Designing a nanobody against LolA

How can a binder cover an oily surface while satisfying the polar groups scattered around it? That is the problem posed by this site on LolA, the bacterial outer membrane lipoprotein carrier protein, where aromatic and aliphatic side chains lie among charged ones. Every structure and outcome here comes from computation, and no affinity has been measured.

Target sequence: MQSLSFDFFQQTRGEMTGRPRKGSGQAVFYKKDGNSRMRWDYSSPDKQVLVSDGSVFSMYFENLKQMIVSPAETLNNDLTYSFFTGNGNLQKDFHILPPDKGTGGATEEVRTIKLVPRIPHSQVQDVHLWVTKSSLIRRMNIRDHFGTITVLNLSNIQVNTLVGMDEKRARSFFSFVPPEDTEIIEQ

Starting nanobody: EVQLVESGGGLVQPGRSLTLSCAASGFTVSDYPMGWYRQAPGKQRELVAAIKGGKTFYADSVKGRFTISRDNAKNSIYLQMNSLRPEDTALYYCARLPEGGPLGPPQYWGQGTQVTVSS

A model of the two together, with the target as the first chain:
């Protein structure tokens, strides 16, 4: 798989005393010549752009007028994006288990698996994946240590539709130039 | 403008205590999960403690010795560190954690405050 793009809808489940959080947007993952690039755009409720060209990872938050720039290696500590960058053998990093009772959502075309990190992760207790027979993720439930579940539903999944993108176009797409009033925070 | 400013670090002997403070501006700390991370020389940054609503989380290495707390009136979080050990030596960071989104790196970090535990 050299490219993957999708729309997503995200929501939290849990007993936070705050309001449930929802979000939506689009994501693109692109791998060529051993270089993995990604762009993850939230369009609702607030604009956020998370982008990596394989060397630099940038997170732009429109509502805060800030962009955080860091080495792309920081993505290695995050589970959500690593599922889509495609270098992982899940068995290497996770115990793969049957889903918890009552998980639901399995169909003839979609199977549910539970993942527990082999090395305890500071932010993640476990993950449930809903995957097709062709190993495409349709849904993720990520449980944190506070009991909050982030539900990520994927739609309009397109595989290898960006094969052959020229390098100039790829560099432009997998970068982000923020508005002038944006504070840049390098980490 | 979001800022996180840590203070309270220092040089202490093993077995002693320190309190770290983190003053936040540009957002309300009670609206987001907040955490303390640390980075020892040659090691990756690790989550030490976190607070979200009325719930707390602690890394196994600090359970029973460290306590995270939040003061909403001062828009601040704290880390009470008791029974300090040389392995607690690190640069300690206050961080705002993602809420309900993809589990990425913390969205914002302070500059860090050094804690050195030396015999």
């Amino acid at each position: 798989m050299q490219s993957l793009s999708f729309d997503f809808f995200q929501q939290t489940r849990g007993e936070m005393t705050g309001r449930p959080r929802k979000g939506s947007g689009q994501a693109v993952f692109y791998k060529k010549d051993g270089n993995s690039r990604m762009r993850w755009d939230y369009s609702s409720p607030d604009k956020q752009v998370l982008v990596s060209d394989g060397s630099v990872f940038s997170m732009y938050f429109e509502n805060l007028k800030q962009m955080i720039v860091s080495p792309a290696e920081t993505l290695n500590n995050d589970l959500t994006y690593s599922f889509f960058t495609g270098n992982g053998n899940l068995q290497k990093d996770f115990h793969i288990l049957p889903p918890d009772k009552g998980t639901g959502g399995a169909t003839e075309e979609v199977r549910t698996i539970k993942l527990v990190p082999r090395i305890p992760h500071s932010q993640v207790q476990d993950v449930h994946l809903w995957v097709t027979k062709s190993s495409l993720i349709r849904r993720m439930n990520i449980r944190d240590h506070f009991g909050t579940i982030t539900v990520l539903n994927l739609s309009n999944i397109q595989v290898n539709t960006l094969v052959g993108m020229d390098e100039k176009r790829a560099r432009s797409f997998f970068s982000f130039v923020p508005p002038e009033d944006t504070e840049i925070i390098e980490q | 403008e979001v800022q996180l400013v840590e203070s309270g670090g220092g040089l202490v002997q093993p077995g002693r205590s320190l309190t770290l403070s983190c003053a936040a501006s540009g957002f309300t700390v009670s609206d987001y999960p907040m955490g303390w991370y640390r980075q020892a020389p040659g090691k990756q940054r690790e989550l030490v403690a976190a607070i979200k609503g009325g719930k707390t989380f602690y890394a196994d290495s600090v359970k029973g010795r460290f306590t995270i707390s939040r003061d909403n009136a001062k828009n601040s979080i704290y880390l009470q560190m008791n029974s300090l050990r040389p392995e607690d030596t690190a640069l300690y960071y206050c961080a705002r954690l993602p809420e309900g989104g993809p589990l990425g790196p913390p969205q914002y970090w302070g500059q860090g405050t050094q804690v050195t535990v030396s015999s």

Residues are numbered sequentially along each chain, without an antibody numbering scheme. CDR1 to CDR3 are the binder's variable loops. Each candidate is compared with the baseline, the best design so far.

1. In CDR3, binder Leu103 rests against target Ile142. Does Leu103Ile weaken the interaction? Result: No, the predicted interaction is essentially unaffected, and the baseline stays. Isoleucine meets target Trp40, Leu50 and Thr80 instead, apparently trading one greasy contact for a comparable patch.

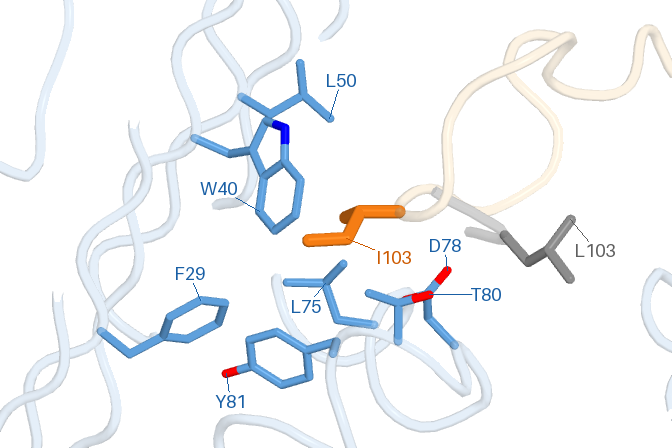
Leu103Ile, with the old side chain in gray overlaid on the new pose, the new one in orange, and target residues including Trp40, Leu50 and Thr80 in blue. Throughout, dashed lines are the polar contacts of just the one model drawn; some don't hold up in repeat predictions, and the text doesn't count them.

2. Binder Phe57 in CDR2 lies against target His145 and Phe146, while Glu99 in CDR3 forms a salt bridge with target Arg21. Do Phe57Met and Glu99Lys together improve binding, or are they a liability? Result: They are a large predicted liability and are dropped. No reliable pose emerges. Lysine may repel Arg21, and methionine may fit less well than a ring, but the effects cannot be separated.

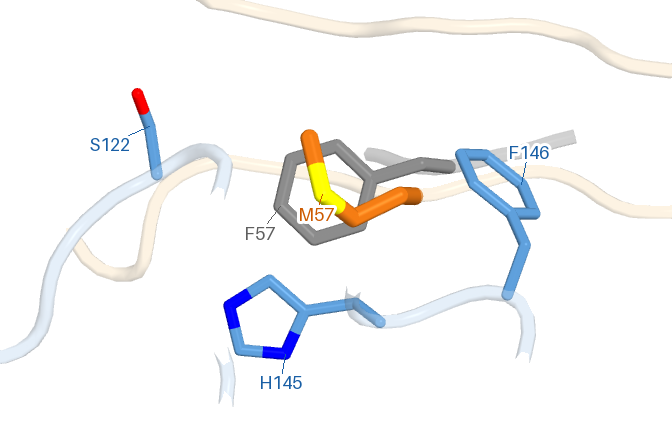
Phe57Met with target Ser122, His145 and Phe146.

3. Binder Arg96 in CDR3 only grazes target Leu64. Does Arg96Val make the binder stickier? Result: No, it is predicted to be far less sticky, so arginine stays. The binder can no longer be placed with confidence. So faint a contact does not explain this; perhaps arginine supports the loop's shape.

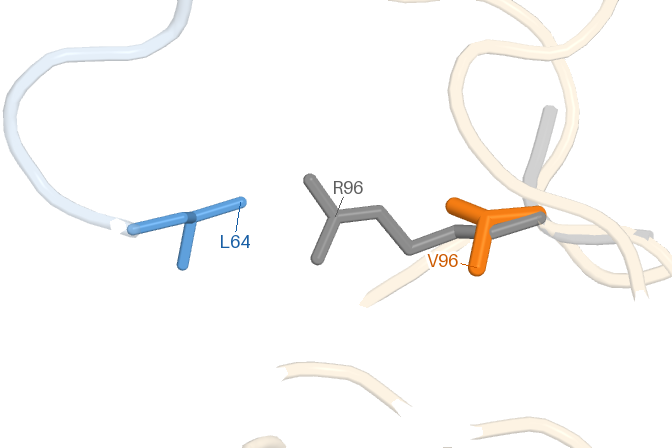
Arg96Val, overlaid on the earlier pose, with target Leu64.

4. Binder Gly104 in CDR3 brushes target Asp78 and Gln123. Would Gly104His be a gain or a loss for binding? Result: Neither one, as modelled, and the baseline stands. Histidine touches Gln123 and hydrogen-bonds through its backbone to Asp78, but binder Glu99 loses its packing against target Arg21, possibly cancelling the benefit.

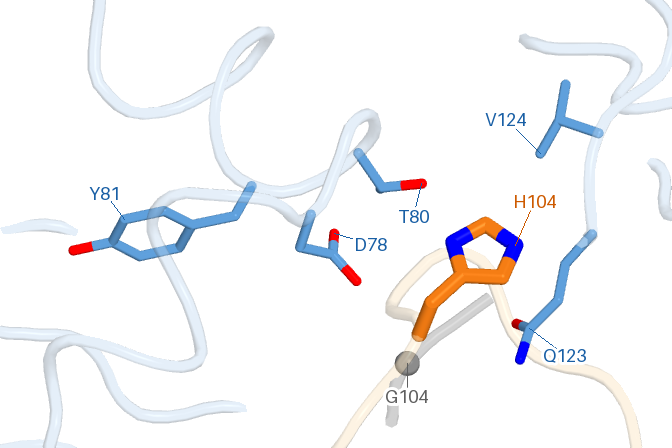
Gly104His with target Asp78, Thr80 and Gln123.

5. Binder Ala50 in CDR2 sits against target Phe146. Does Ala50Trp weaken the interaction? Result: Yes, it greatly weakens the predicted interaction and is discarded. There is no dependable pose to inspect, but a space that suits a methyl group probably cannot hold an indole ring.

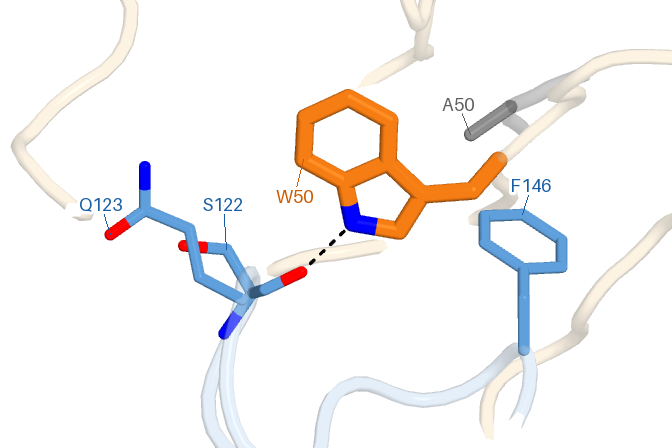
Ala50Trp with target Ser122, Gln123 and Phe146.

6. Binder Lys52 in CDR2 pairs with target Asp144, leans on Phe146 and hydrogen-bonds to Thr148. Binder Leu103 touches target Ile142. Do Lys52Ile and Leu103Thr improve binding, or are they a liability? Result: They are a severe liability in the prediction, and neither is kept. No convincing pose remains. Removing the charge, making position 103 smaller and more polar, or both could be responsible.

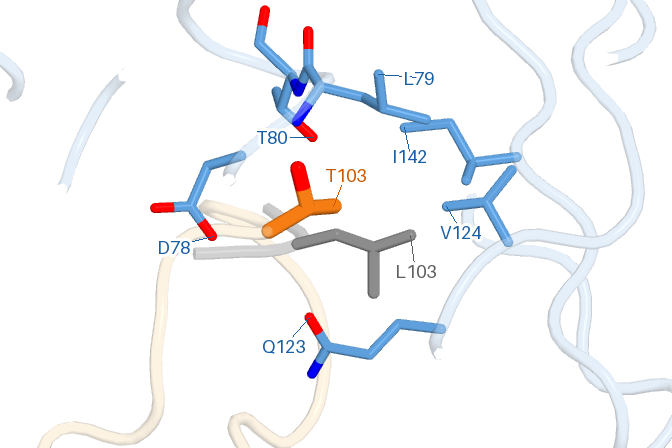
Leu103Thr, overlaid on the earlier pose, with target Thr80, Val124 and Ile142.

7. Binder Pro105 in CDR3 nestles against the target's Phe57, Met59 and Asp78. Does Pro105Glu make the binder stickier? Result: Yes, it is predicted to be stickier and becomes the baseline. The binder shifts, and Glu105 takes over the salt bridge to target Arg21 from Glu99, while binder Pro106 reaches target Phe61 and Leu64. Both the new charge and release from proline's rigid backbone may contribute.

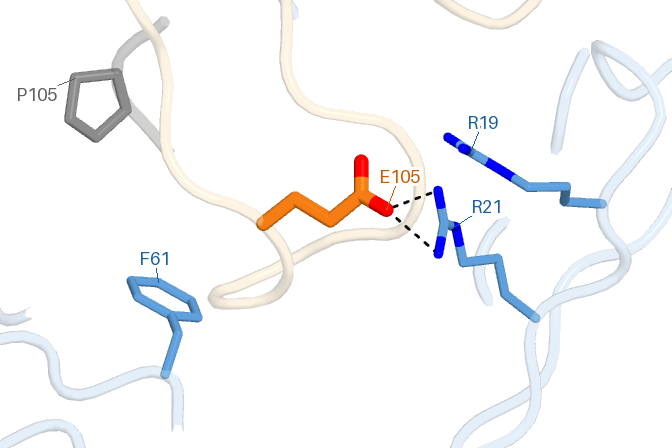
Pro105Glu, with the old binder overlaid on the new pose, near target Arg19, Arg21 and Phe61.

8. Binder Gly104 now skims target Tyr42, Gln48 and Phe61. Would Gly104Gln be a gain or a loss? Result: A large predicted gain, which is carried forward. The pose moves again. Glutamine fits against target Thr80 and Val124, hydrogen-bonding to Thr80 and, through its backbone, to Asp78. Binder Val2 engages target Glu183 and Ile185, although Glu105 loses its salt bridge. A flexible amide may suit this spot better than histidine's ring, but histidine was tried on a different baseline.

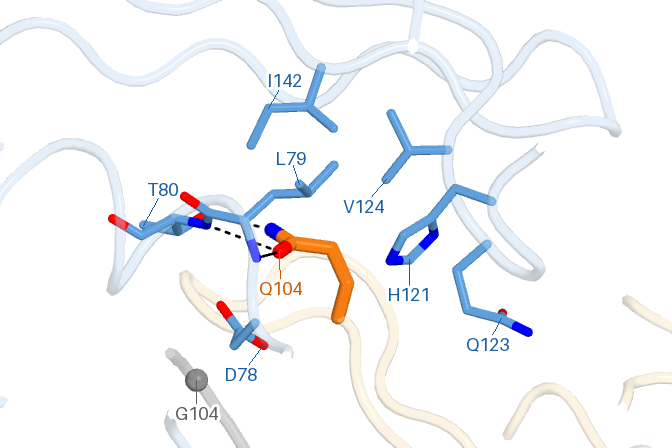
Gly104Gln, with the old binder overlaid on the new pose, near target Asp78, Thr80 and Val124.

9. Binder Lys52 still bridges to target Asp144 and contacts Phe146 and Thr148. Does Lys52Asp weaken the interaction? Result: Yes, the computed interaction is far weaker, so lysine stays. Aspartate gives up those contacts and scarcely reaches target Arg19. It is probably too short to replace lysine, and its charge would oppose Asp144.

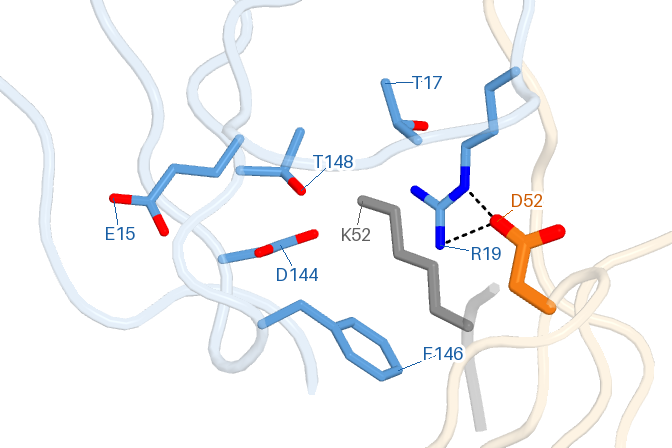
Lys52Asp with target Arg19, Asp144, Phe146 and Thr148.

10. Binder Pro102 in CDR3 tucks against target Trp40, Tyr42 and Leu50, its backbone hydrogen-bonded to Thr80. Does Pro102Ser improve binding, or is it a liability? Result: It's a major predicted liability and is set aside. In a shifted pose, serine makes only glancing contact with target Asp144, Thr148 and Thr150. Proline's nonpolar ring likely anchors the loop in the aromatic patch.

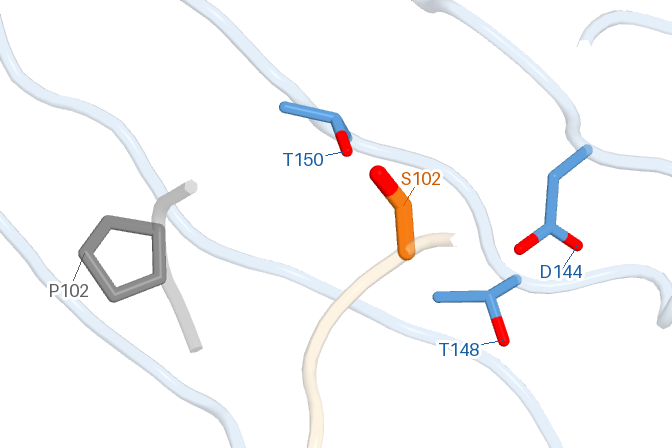
Pro102Ser, with the old binder overlaid on the new pose, near target Asp144, Thr148 and Thr150.

11. Binder Phe57 lies against target His145 and Phe146. Does Phe57Tyr make the binder stickier? Result: No, it is modelled as less sticky, and phenylalanine stays. Tyrosine keeps both neighbours, but the pose shifts and binder Glu1 and Val2 lose contacts with target Glu183 and Ile185. The local contacts do not explain why an added hydroxyl has this effect.

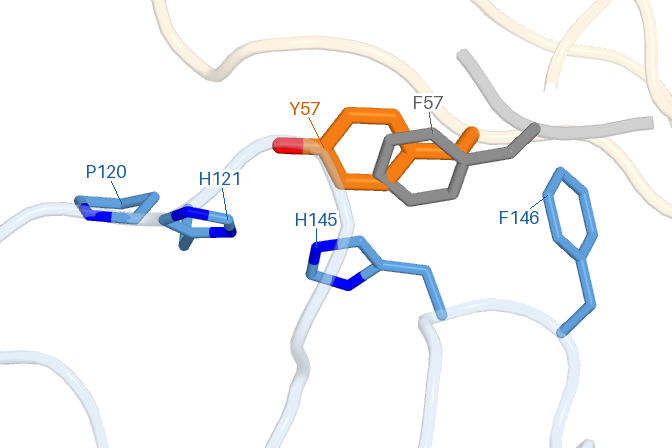
Phe57Tyr with target His121, His145 and Phe146.

12. Binder Tyr32 in CDR1 lightly touches target Thr17, Arg19 and Leu64. Binder Glu99 now lies along target Met16 and Thr17, hydrogen-bonding to the latter. Would Tyr32Pro with Glu99Asp be a gain or a loss? Result: A predicted gain, and both swaps join the baseline. Asp99 forms a salt bridge with target Arg21, Pro32 has no lasting target contact, and binder Pro102 reaches target Phe84. The shorter acid may place its charge better, or proline may steady CDR1; neither swap can be credited alone.

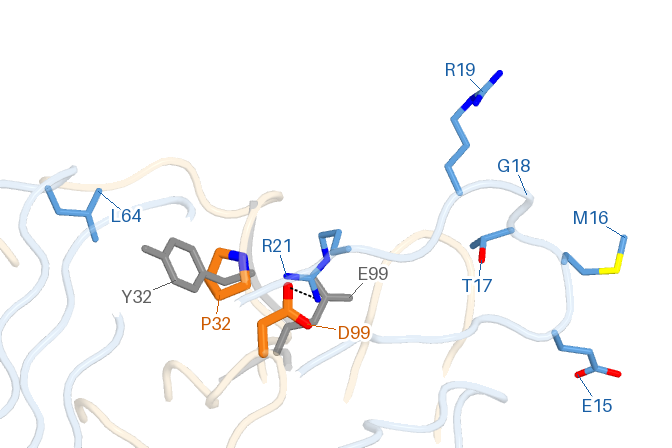
Glu99Asp and Tyr32Pro with target Met16, Thr17, Arg21 and Leu64.

13. Binder Pro102 now sits among target Trp40, Leu50 and Phe84, still bonded to Thr80. Does Pro102His weaken the interaction? Result: Yes, the modelled interaction weakens sharply, and proline stays. The binder moves, leaving histidine against target Asp78 and Gln123. Both a small and a large polar replacement leave the patch, suggesting that proline's shape and oiliness matter.

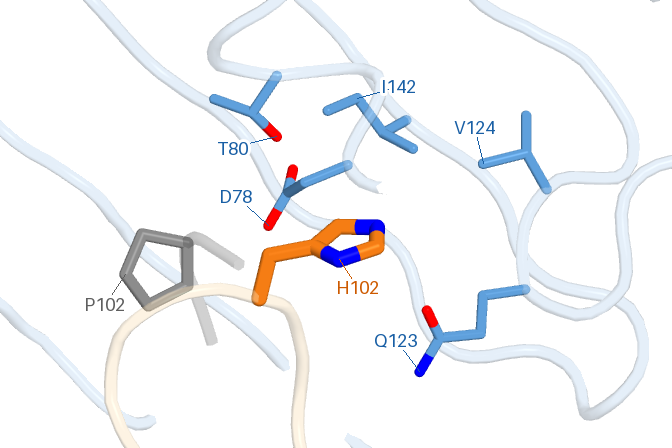
Pro102His, with the old binder overlaid on the new pose, near target Asp78, Thr80 and Gln123.

14. Binder Gln107 in CDR3 touches target Met59, and its backbone hydrogen-bonds to target Gln187. Does Gln107Met improve binding, or is it a liability? Result: It's a predicted liability and is not kept. Methionine contacts target Met59, Phe61 and Ile68, but binder Glu1 and Trp109 lose backbone hydrogen bonds to target Glu183 and Gln187, respectively. Those losses may outweigh the added hydrophobic contact.

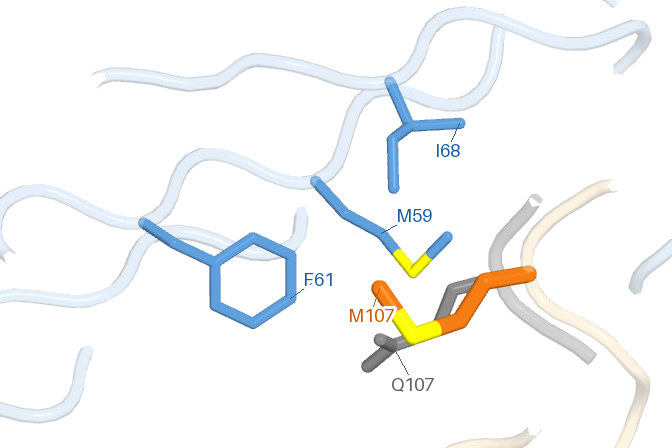
Gln107Met with target Met59, Phe61 and Ile68.

15. Binder Pro33 in CDR1 makes no consistent contact with the target. Does Pro33Ile make the binder stickier? Result: Yes, it is computed to be stickier and becomes the baseline. Isoleucine reaches target Phe146, and binder framework residues Glu46 and Leu47 engage target His121. Better coverage of the aromatic ring plausibly offsets the costs: binder Lys55 loses its salt bridge to target Glu15, and binder Asp99 nears the like-charged target Asp144.

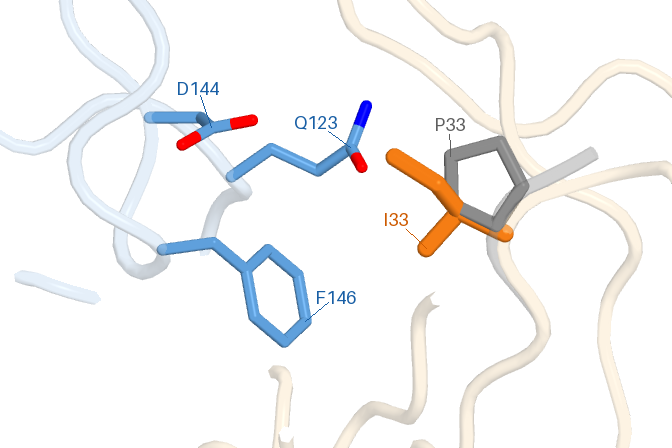
Pro33Ile with target Gln123, Asp144 and Phe146.

16. Binder Phe57 still contacts target His145 and Phe146. Would Phe57Pro be a gain or a loss? Result: A large predicted loss, so the baseline holds. Proline keeps only Phe146. Binder Lys55 regains its salt bridge, but Lys52 loses its own to target Asp144, and the framework contacts with target His121 disappear. Proline probably covers less surface and may distort the backbone.

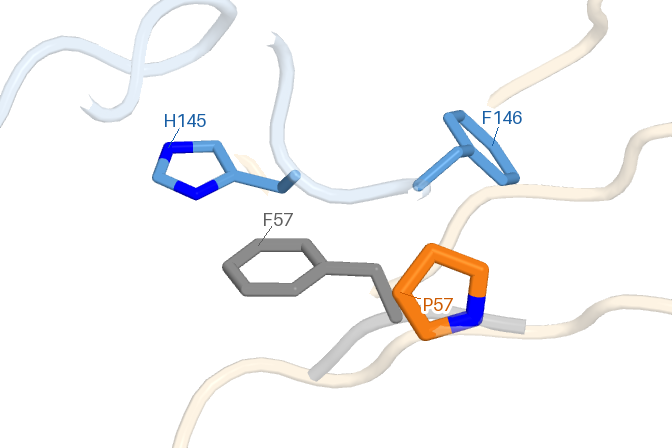
Phe57Pro with target His145 and Phe146.

The best design is candidate 15, which carries Tyr32Pro, Pro33Ile, Glu99Asp, Gly104Gln and Pro105Glu. It is predicted to bind far better than the starting nanobody, with a confidently modelled interface.

Final sequence: EVQLVESGGGLVQPGRSLTLSCAASGFTVSDPIMGWYRQAPGKQRELVAAIKGGKTFYADSVKGRFTISRDNAKNSIYLQMNSLRPEDTALYYCARLPDGGPLQEPQYWGQGTQVTVSS

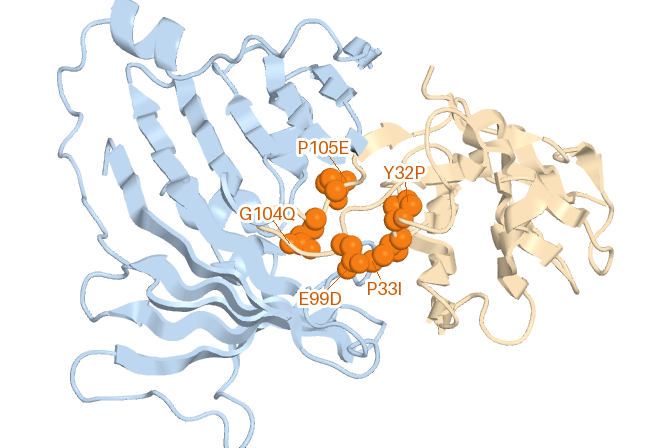
The whole final complex, with the target in pale blue, the binder in pale orange and side chains that differ from the start as orange spheres.

What, then, does LolA want from a binder? In CDR3, the predictions favor a compact, nonpolar proline at 102 against target Trp40, Tyr42 and Leu50, an aliphatic residue at 103, and glutamine at 104 to hydrogen-bond with target Thr80. They also favor an acid near target Arg21, supplied here by Asp99. Glutamate is preferred to proline at 105, though it ends up beside target Asn77 and Asp78 without its salt bridge.

Around target Phe146, the predictions favor a close-fitting group of binder side chains: isoleucine at 33, a small alanine at 50, phenylalanine at 57, and lysine at 52 to pair with target Asp144. They argue against great bulk at 50, an acid at 52, tyrosine or proline at 57, and polar replacements at 102. They also favor keeping binder Arg96 and Gln107, where the greasier replacements tried weaken modelled binding.